The target is a PAC domain-containing protein from Methylobacterium.

Target sequence: MDHSDDVVSEAALIAALDASGGVGFWMWDIVNDDARADPVTALLFNISPARSRAGVSLAEILRAVYHEDQAHISQVILDCVQSGGSYTAEYRVQSPEGRLRWLFTRGHFYLDEAGHPTTGRGVVVEISDSKPTRTAFATRDGRTIEDALNKTADLCLSLHNAVSEFGDPRIVALTETLLLEIGKHLADRQRSGPNPSLH

Starting nanobody, numbered sequentially along the chain: QVQLVESGGGMVQPGGSLRLSCAASGFFFHIYSMSWVRRAPGKGPEWVSTITGLRGKANYADSVKGRFTISRDNAKNTLYLQMNSLKPEDTALYYCAARQNDGEYVHWGQGTQVTVSS

The two are predicted to dock like this:
């Protein structure tokens, strides 16, 4: 039982990062502007796990993004949402105490049959130890994804999206475990060189 | 700098109509859910309506449903509130706000006064 569900603190974040290997995930109901995340992602964005389970707007998520990075990240999210598909971003978040952390995100946005955005899902990886001088960026993928790890991540995000509608809590939990493991592989690739994209 | 500037308020007789506007700048208006909140004399703030940024889904307080219409023009960074069949109890200072969560807002305007009296 974790009575700290309502608490946002650096100690809670460090413990969550250690437990998850620095990886979390999120989902966004775009129609209702209702974003939710696992405890690691919530704490990285200065949101208590309890609030994140109840749902928050995108505006609350973006408030944690470092002010110099907000415009670029917001624009790429907007562009990607409108067309659907995947993006990759590296950017900073700032704790209430002012501490900066670098995050890697790969996200995917889904469209309904009429071509309107419905949901988004993604993984978040804390990469501060491996990103000492990098500039924030966000990049959309093209229509064809040829990188095997990126393709695997996107398929797992799509699986997570589908099984959440199916609603079996055990299958959802197994899928989330798989998503976190794939996120660790994305994190390892980000830490290994100057070009995080694999071909 | 974030700015939200309301306009379109005024005096109107019961049964009349007004259209409020809110010009937004200094943030990415397109992805924010936006709300109208009103404050009647001697009362606390009352949520009126919210519209989501990307899909434009609107929700209304029961007291205004069917009479008020919220809309937005993302190309012009502008939020609107069309108020029809106005009643004296709609008299209030109307604020434009960027929604953070239910009942919580991250950016506020200065408000525009709406007065409905015979």
């Amino acid at each position: 039982m974790d009575h700290s569900d309502d608490v946002v603190s650096e100690a809670a974040l460090i413990a969550a990062l250690d437990a998850s290997g620095g990886v979390g995930f999120w989902m966004w109901d775009i129609v209702n502007d209702d974003a939710r995340a696992d405890p690691v992602t919530a704490l990285l964005f200065n949101i208590s796990p309890a609030r994140s389970r109840a749902g928050v707007s995108l505006a609350e998520i973006l408030r944690a993004v470092y002010h110099e990075d907000q415009a670029h990240i917001s624009q790429v999210i907007l562009d990607c949402v409108q067309s659907g598909g995947s993006y990759t971003a590296e950017y900073r978040v700032q704790s209430p105490e002012g501490r900066l952390r670098w995050l890697f995100t790969r996200g995917h946005f889904y469209l309904d049959e009429a071509g309107h955005p419905t949901t988004g899902r993604g993984v978040v990886v804390e990469i501060s130890d491996s990103k000492p001088t990098r500039t924030a960026f966000a990049t959309r993928d093209g229509r064809t994804i040829e990188d095997a790890l990126n393709k695997t991540a996107d398929l797992c995000l799509s699986l997570h999206n589908a099984v959440s509608e199916f609603g079996d809590p055990r299958i959802v939990a197994l899928t989330e475990t798989l998503l976190l493991e794939i996120g660790k592989h994305l994190a390892d690739r980000q830490r290994s060189g100057p070009n995080p994209s694999l071909h | 700098q974030v700015q939200l500037v309301e306009s379109g308020g005024g005096m109107v007789q019961p049964g009349g109509s007004l259209r409020l506007s809110c010009a937004a700048s200094g943030f990415f208006f397109h992805i924010y859910s936006m709300s109208w909140v009103r404050r009647a004399p001697g009362k606390g703030p009352e949520w009126v309506s919210t519209i989501t940024g990307l899909r434009g889904k609107a929700n209304y307080a029961d007291s205004v449903k069917g009479r008020f219409t919220i809309s937005r023009d993302n190309a012009k960074n502008t939020l609107y509130l069309q108020m029809n069949s106005l009643k004296p109890e709609d008299t209030a200072l109307y604020y434009c706000a960027a929604r953070q969560n239910d009942g919580e807002y991250v950016h506020w305007g200065q408000g525009t006064q709406v007065t409905v009296s015979s």

Every structure and binding outcome here comes from prediction, and none from measurement.

## Step 1: position 52

Computationally, the binder carrying T to W at position 52 binds far worse than the reference, the best design so far, which is initially the starting nanobody. In CDR2, T52 rests against target N32. The variant cannot be placed reliably, so crowding by the large indole ring is only an inference.

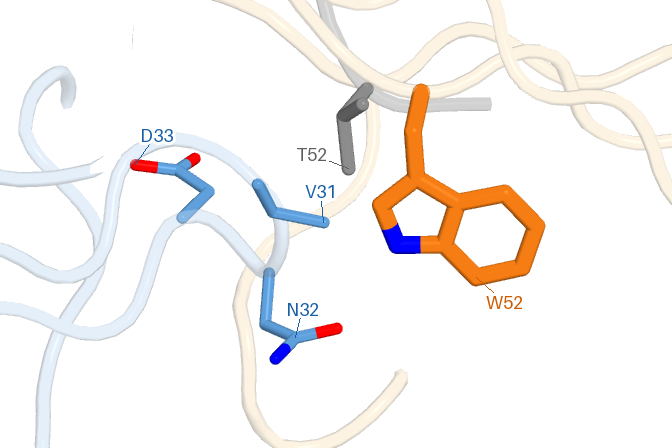
T to W at position 52, with the old side chain gray, the new one orange and target V31, N32 and D33 blue. Here and below, any dashes link polar atoms that lie close in one sampled model; the description keeps to bonds found in a majority of the models.

## Step 2: positions 28, 31, 55

Combining F to L at position 28, I to V at position 31 and R to P at position 55 is predicted to impair binding. In the reference, binder F28 and I31 lie against target helices, while R55 hydrogen-bonds to the backbone of target P117. The variant's pose is uncertain. Smaller side chains may cover less surface, and proline cannot donate that bond, but no replacement is isolated.

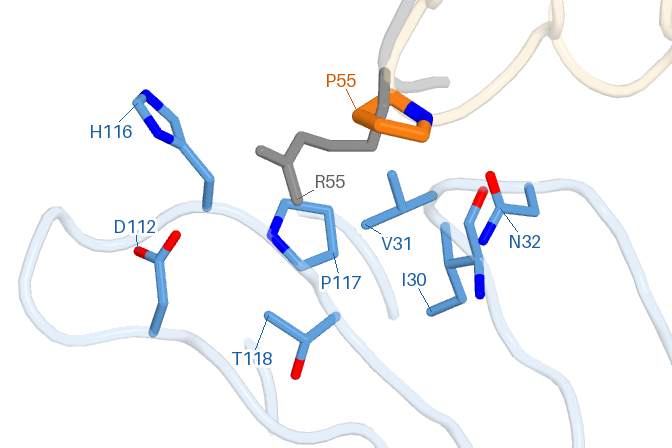
R to P at position 55, overlaid on the reference pose, near target I30, V31, H116 and P117.

## Step 3: positions 100, 101, 104

Relative to the reference, a binder with Q to D at position 100, N to S at position 101 and E to D at position 104 is expected to bind far worse. In CDR3, Q100 hydrogen-bonds to target R63, and E104 forms a salt bridge with target R51. Shorter aspartates might miss these partners, though no dependable pose confirms this.

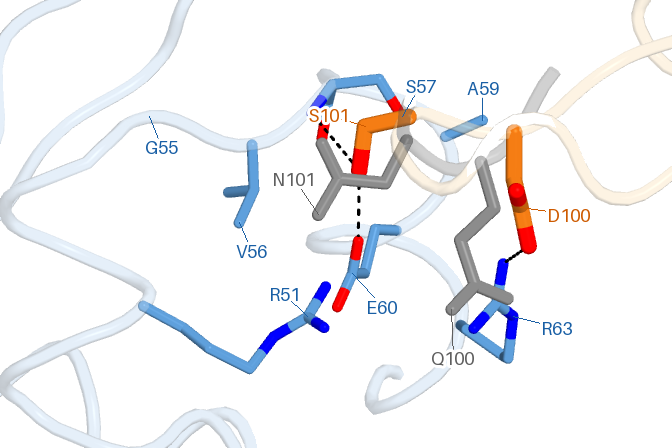
Q to D at position 100 and N to S at position 101, near target R51, S57, E60 and R63.

## Step 4: positions 28, 31, 55

Together, F to I at position 28, I to V at position 31 and R to K at position 55 push predicted binding sharply downward. Hydrophobicity and charge are broadly preserved, yet the model finds no convincing placement. Side-chain size and shape may therefore matter at one or more of these sites.

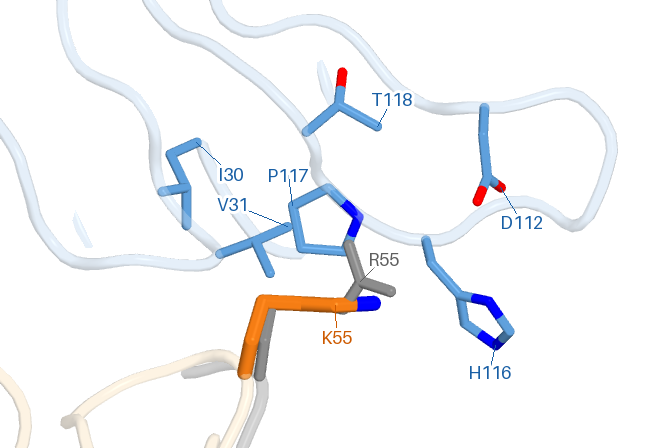
R to K at position 55, near target I30, V31, D112, H116 and P117.

## Step 5: position 32

With Y to L at position 32 introduced, computed affinity falls steeply. Binder Y32, in CDR1, lies against target A59. A flat ring may cover this small helical residue better than branched leucine does, but the new contacts are unresolved.

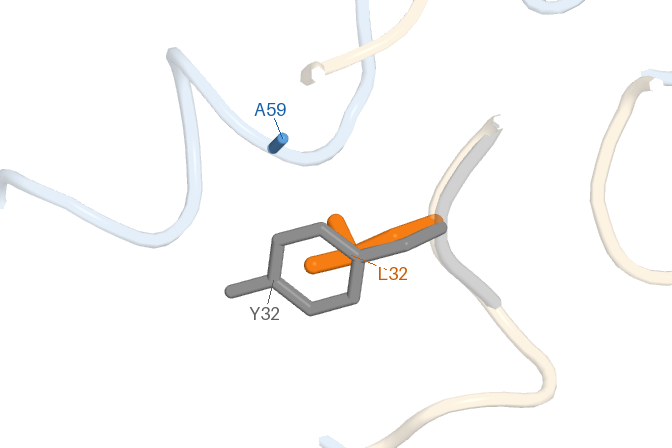
Y to L at position 32, overlaid on the reference pose, beside target A59.

## Step 6: position 52

For the variant with T to H at position 52, the modelled interface binds far worse. Like tryptophan, histidine leaves no trustworthy pose. The two results suggest that the space beside target N32 suits compact threonine better than a ring.

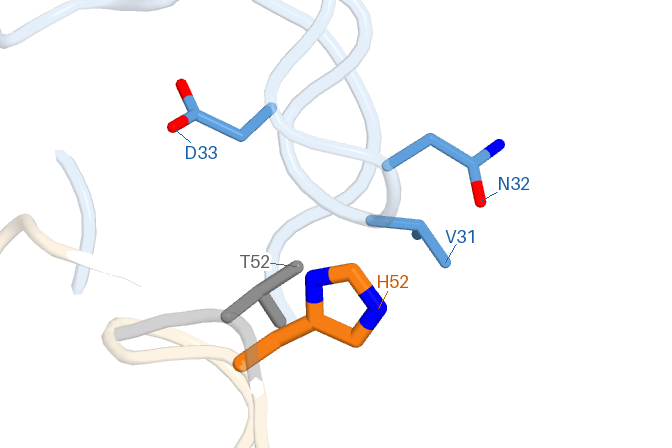
T to H at position 52, near target V31, N32 and D33.

## Step 7: position 100

Computationally, the binder carrying Q to W at position 100 compares very unfavorably with the reference. Binder Q100 touches target E60, hydrogen-bonds to target R63 and uses its backbone to bond to target S57. Tryptophan may fit this polar patch poorly, although its placement is too uncertain to show how.

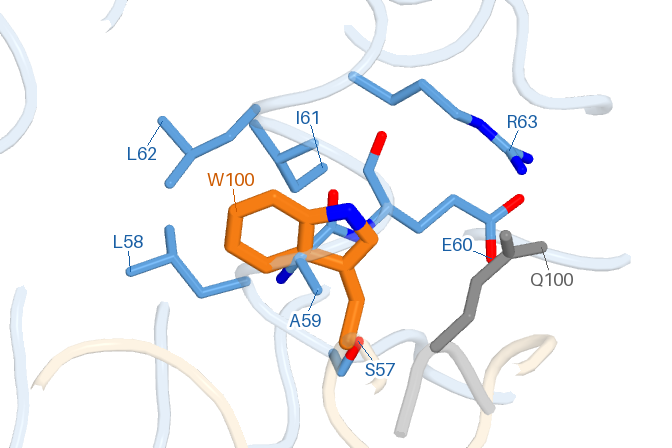
Q to W at position 100, overlaid on the reference pose, near target S57, E60 and R63.

## Step 8: positions 99, 101, 102

Combining R to E at position 99, N to S at position 101 and D to R at position 102 is predicted to improve binding. All three enter the reference.

Binder position 99 gives up its salt bridge with target D33 and only grazes target A59. Binder S101 hydrogen-bonds to target R51 and E60, which asparagine merely brushes in the starting design. Position 102, previously without a steady partner, gains a salt bridge with target D34, and binder E104 no longer sits close to the like charge of target E60. The new bridge may outweigh the lost one, but this step cannot apportion credit.

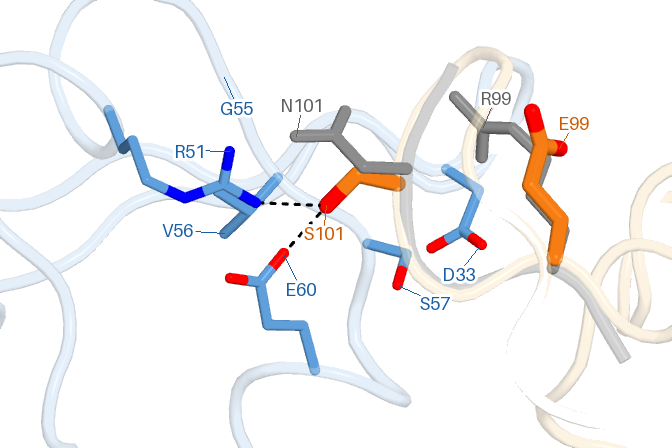
R to E at position 99 and N to S at position 101, near target D33, R51 and E60.

## Step 9: position 102

Relative to the new reference, the variant with R to N at position 102 is predicted to bind far worse. No reliable pose emerges, but short, neutral asparagine cannot keep the salt bridge with target D34. This single replacement supports a major role for the arginine.

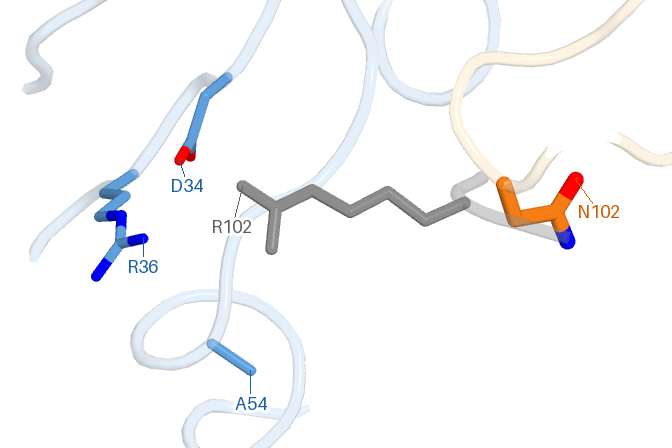
R to N at position 102, near target D34, R36 and A54.

## Step 10: position 102

Basically, R to D at position 102 pushes expected binding far downward. Restoring aspartate removes the positive partner of target D34 and might repel it, though the geometry is unsettled. Without arginine here, the other replacements from step 8 do not sustain the predicted gain.

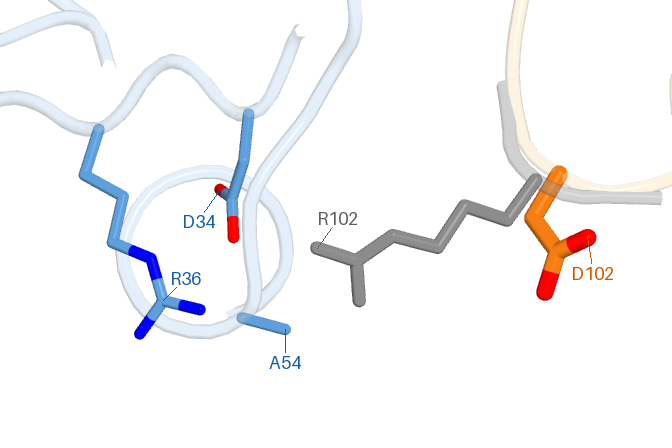
R to D at position 102, near target D34, R36 and A54.

## Step 11: position 100

With Q to Y at position 100 introduced, predicted affinity holds about steady. Tyrosine keeps the backbone bond to target S57 and the packing against target R63, adding contact with E60 and a hydrogen bond to R63 on that same helix. These additions bring no evident benefit, and the reference keeps glutamine.

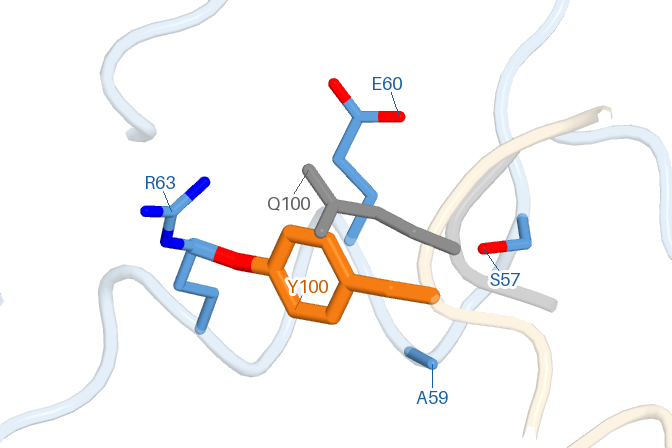
Q to Y at position 100, near target S57, A59, E60 and R63.

## Step 12: positions 28, 33, 54

For the variant with F to Q at position 28, S to H at position 33 and L to W at position 54, the computed interface binds far worse. Binder position 28 shifts from target S74 to Q70 and A71, while binder H33 retains a hydrogen bond to target D33. Binder W54 keeps target W28, I30 and L78 but trades V81 for D33 and L58. Binder T52 loses its hold on target V31, N32 and D33, suggesting that the added bulk displaces CDR2.

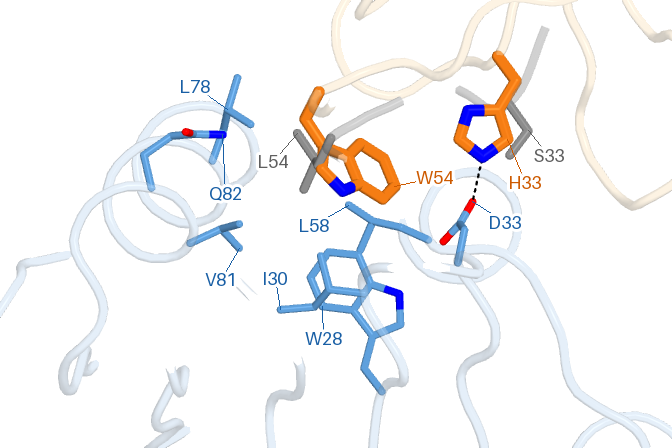
L to W at position 54 and S to H at position 33, near target W28, I30, D33 and L78.

## Step 13: position 101

Computationally, the binder carrying S to N at position 101 compares favorably with the reference and replaces it. Serine's hydrogen bonds to target R51 and E60 give way to packing against V56 and E60 and a bond to the S57 backbone. Binder Q100 also gains bonds to the backbone of target A59 and E60. Better seating of CDR3 may outweigh the return of binder E104 near target E60.

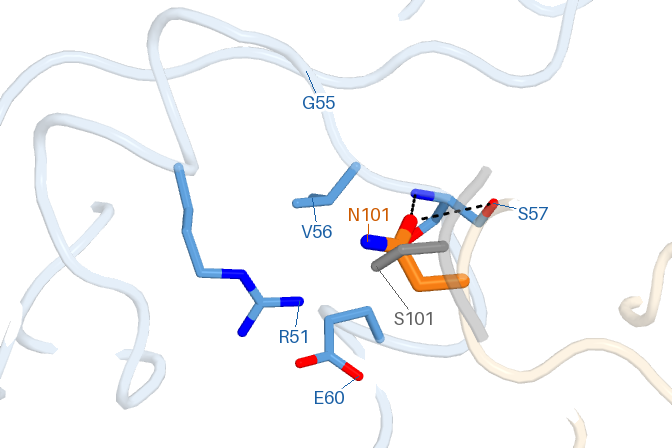
S to N at position 101, near target R51, V56, S57 and E60.

## Step 14: position 31

I to L at position 31 is expected to improve binding and is carried forward. Isoleucine touches only target L58 in the reference, whereas leucine also reaches target S74 and L78, so its branching may suit these helices better. Elsewhere, binder R55 gains a salt bridge with target D112, and binder K57 meets target V31.

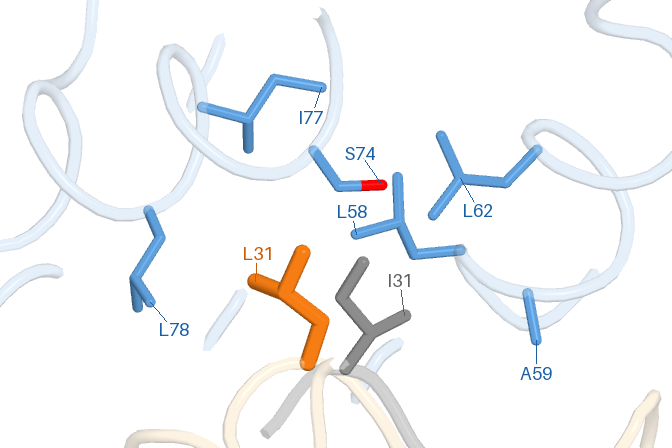
I to L at position 31, near target L58, S74 and L78.

## Step 15: position 101

Relative to the reference, the variant with N to Y at position 101 is predicted to bind worse. Tyrosine leans on target R51, abandoning V56, E60 and the S57 backbone, and binder Q100 loses its bonds to target A59 and E60. New CDR1 packing against target I77 and L62 apparently does not compensate.

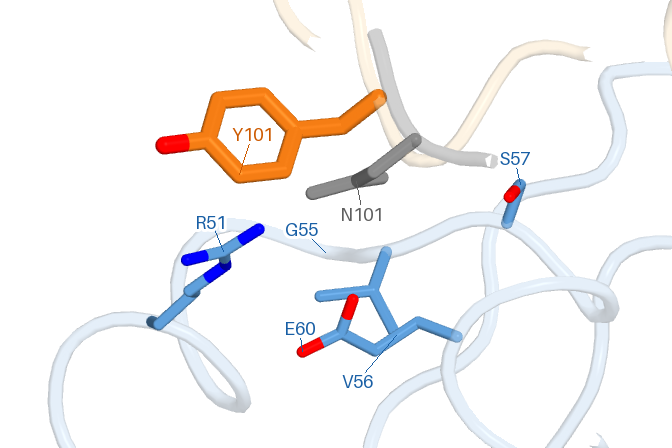
N to Y at position 101, near target R51, V56, S57 and E60.

## Step 16: position 100

On the current reference, Q to W at position 100 pushes modelled binding downward. Tryptophan lies against target A59 and R63, and a backbone bond to target S57 replaces those to A59 and E60. Binder N101 loses target V56 and S57, so the cost may lie in disturbing the surrounding loop.

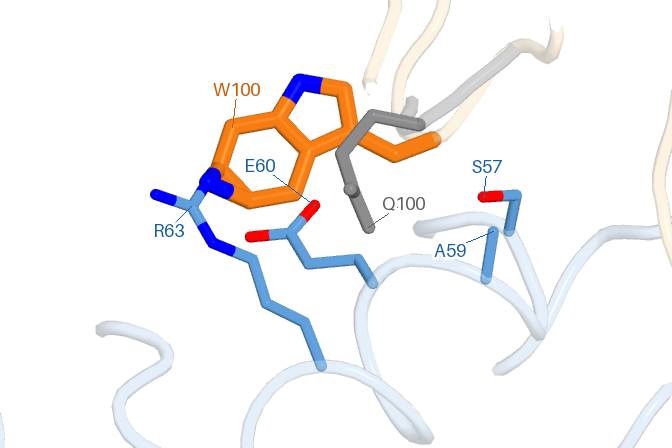
Q to W at position 100, near target S57, A59, E60 and R63.

## Step 17: positions 58, 100, 101

With A to T at position 58, Q to E at position 100 and N to S at position 101 introduced, predicted affinity falls. Binder position 58 has no steady contact either way. Binder E100 gains a salt bridge with target R63, and binder S101 bonds to target E60. However, positions 100, 101 and 102 lose their respective bonds to the backbone of target A59, S57 and G55, which may cost more.

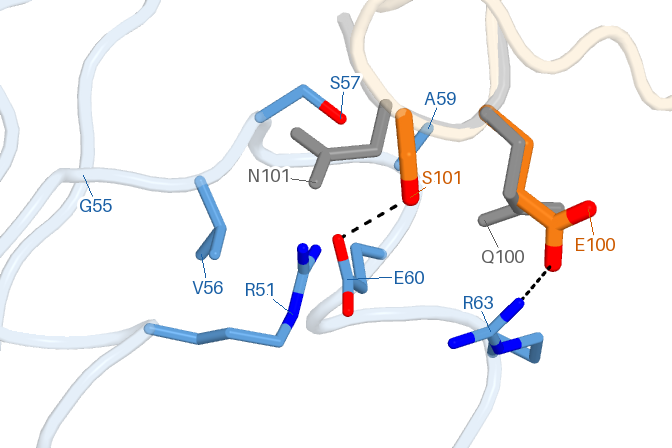
Q to E at position 100 and N to S at position 101, near target G55, S57, E60 and R63.

## The best design

The step 14 design ranks highest, with a confidently modelled interface and far better predicted binding than the start. It carries I to L at position 31, R to E at position 99 and D to R at position 102.

Final sequence: QVQLVESGGGMVQPGGSLRLSCAASGFFFHLYSMSWVRRAPGKGPEWVSTITGLRGKANYADSVKGRFTISRDNAKNTLYLQMNSLKPEDTALYYCAAEQNRGEYVHWGQGTQVTVSS

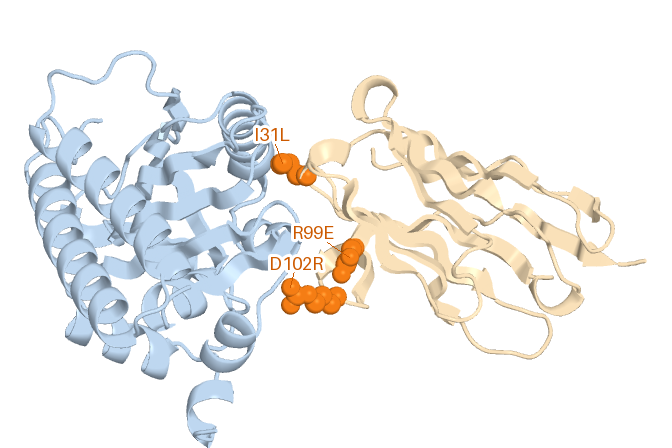
The final complex, with the target pale blue, the binder pale orange and side chains that differ from the start as orange spheres.

## What this target wants

In CDR1, the predictions favor hydrophobic cover for the target's helices, with leucine at 31 and tyrosine at 32. Binder F28 and H30 extend that cover, and S33 bonds to target D33, though none of these three is tested alone.

In CDR2, they favor compact threonine at 52. Binder L54 meets target W28, I30 and V81, and binder R55 reaches target D112 and P117, but both are varied only in combinations.

In CDR3, they favor arginine at 102 opposite target D34, asparagine at 101 bonding to the target backbone, and glutamine at 100, where tyrosine is comparable in the one background tried.

The predictions argue against rings at binder position 52, leucine at 32, tryptophan at 100, tyrosine at 101 and loss of the positive charge at 102. They also caution against gaining a new contact at the expense of neighboring hydrogen bonds to the target backbone.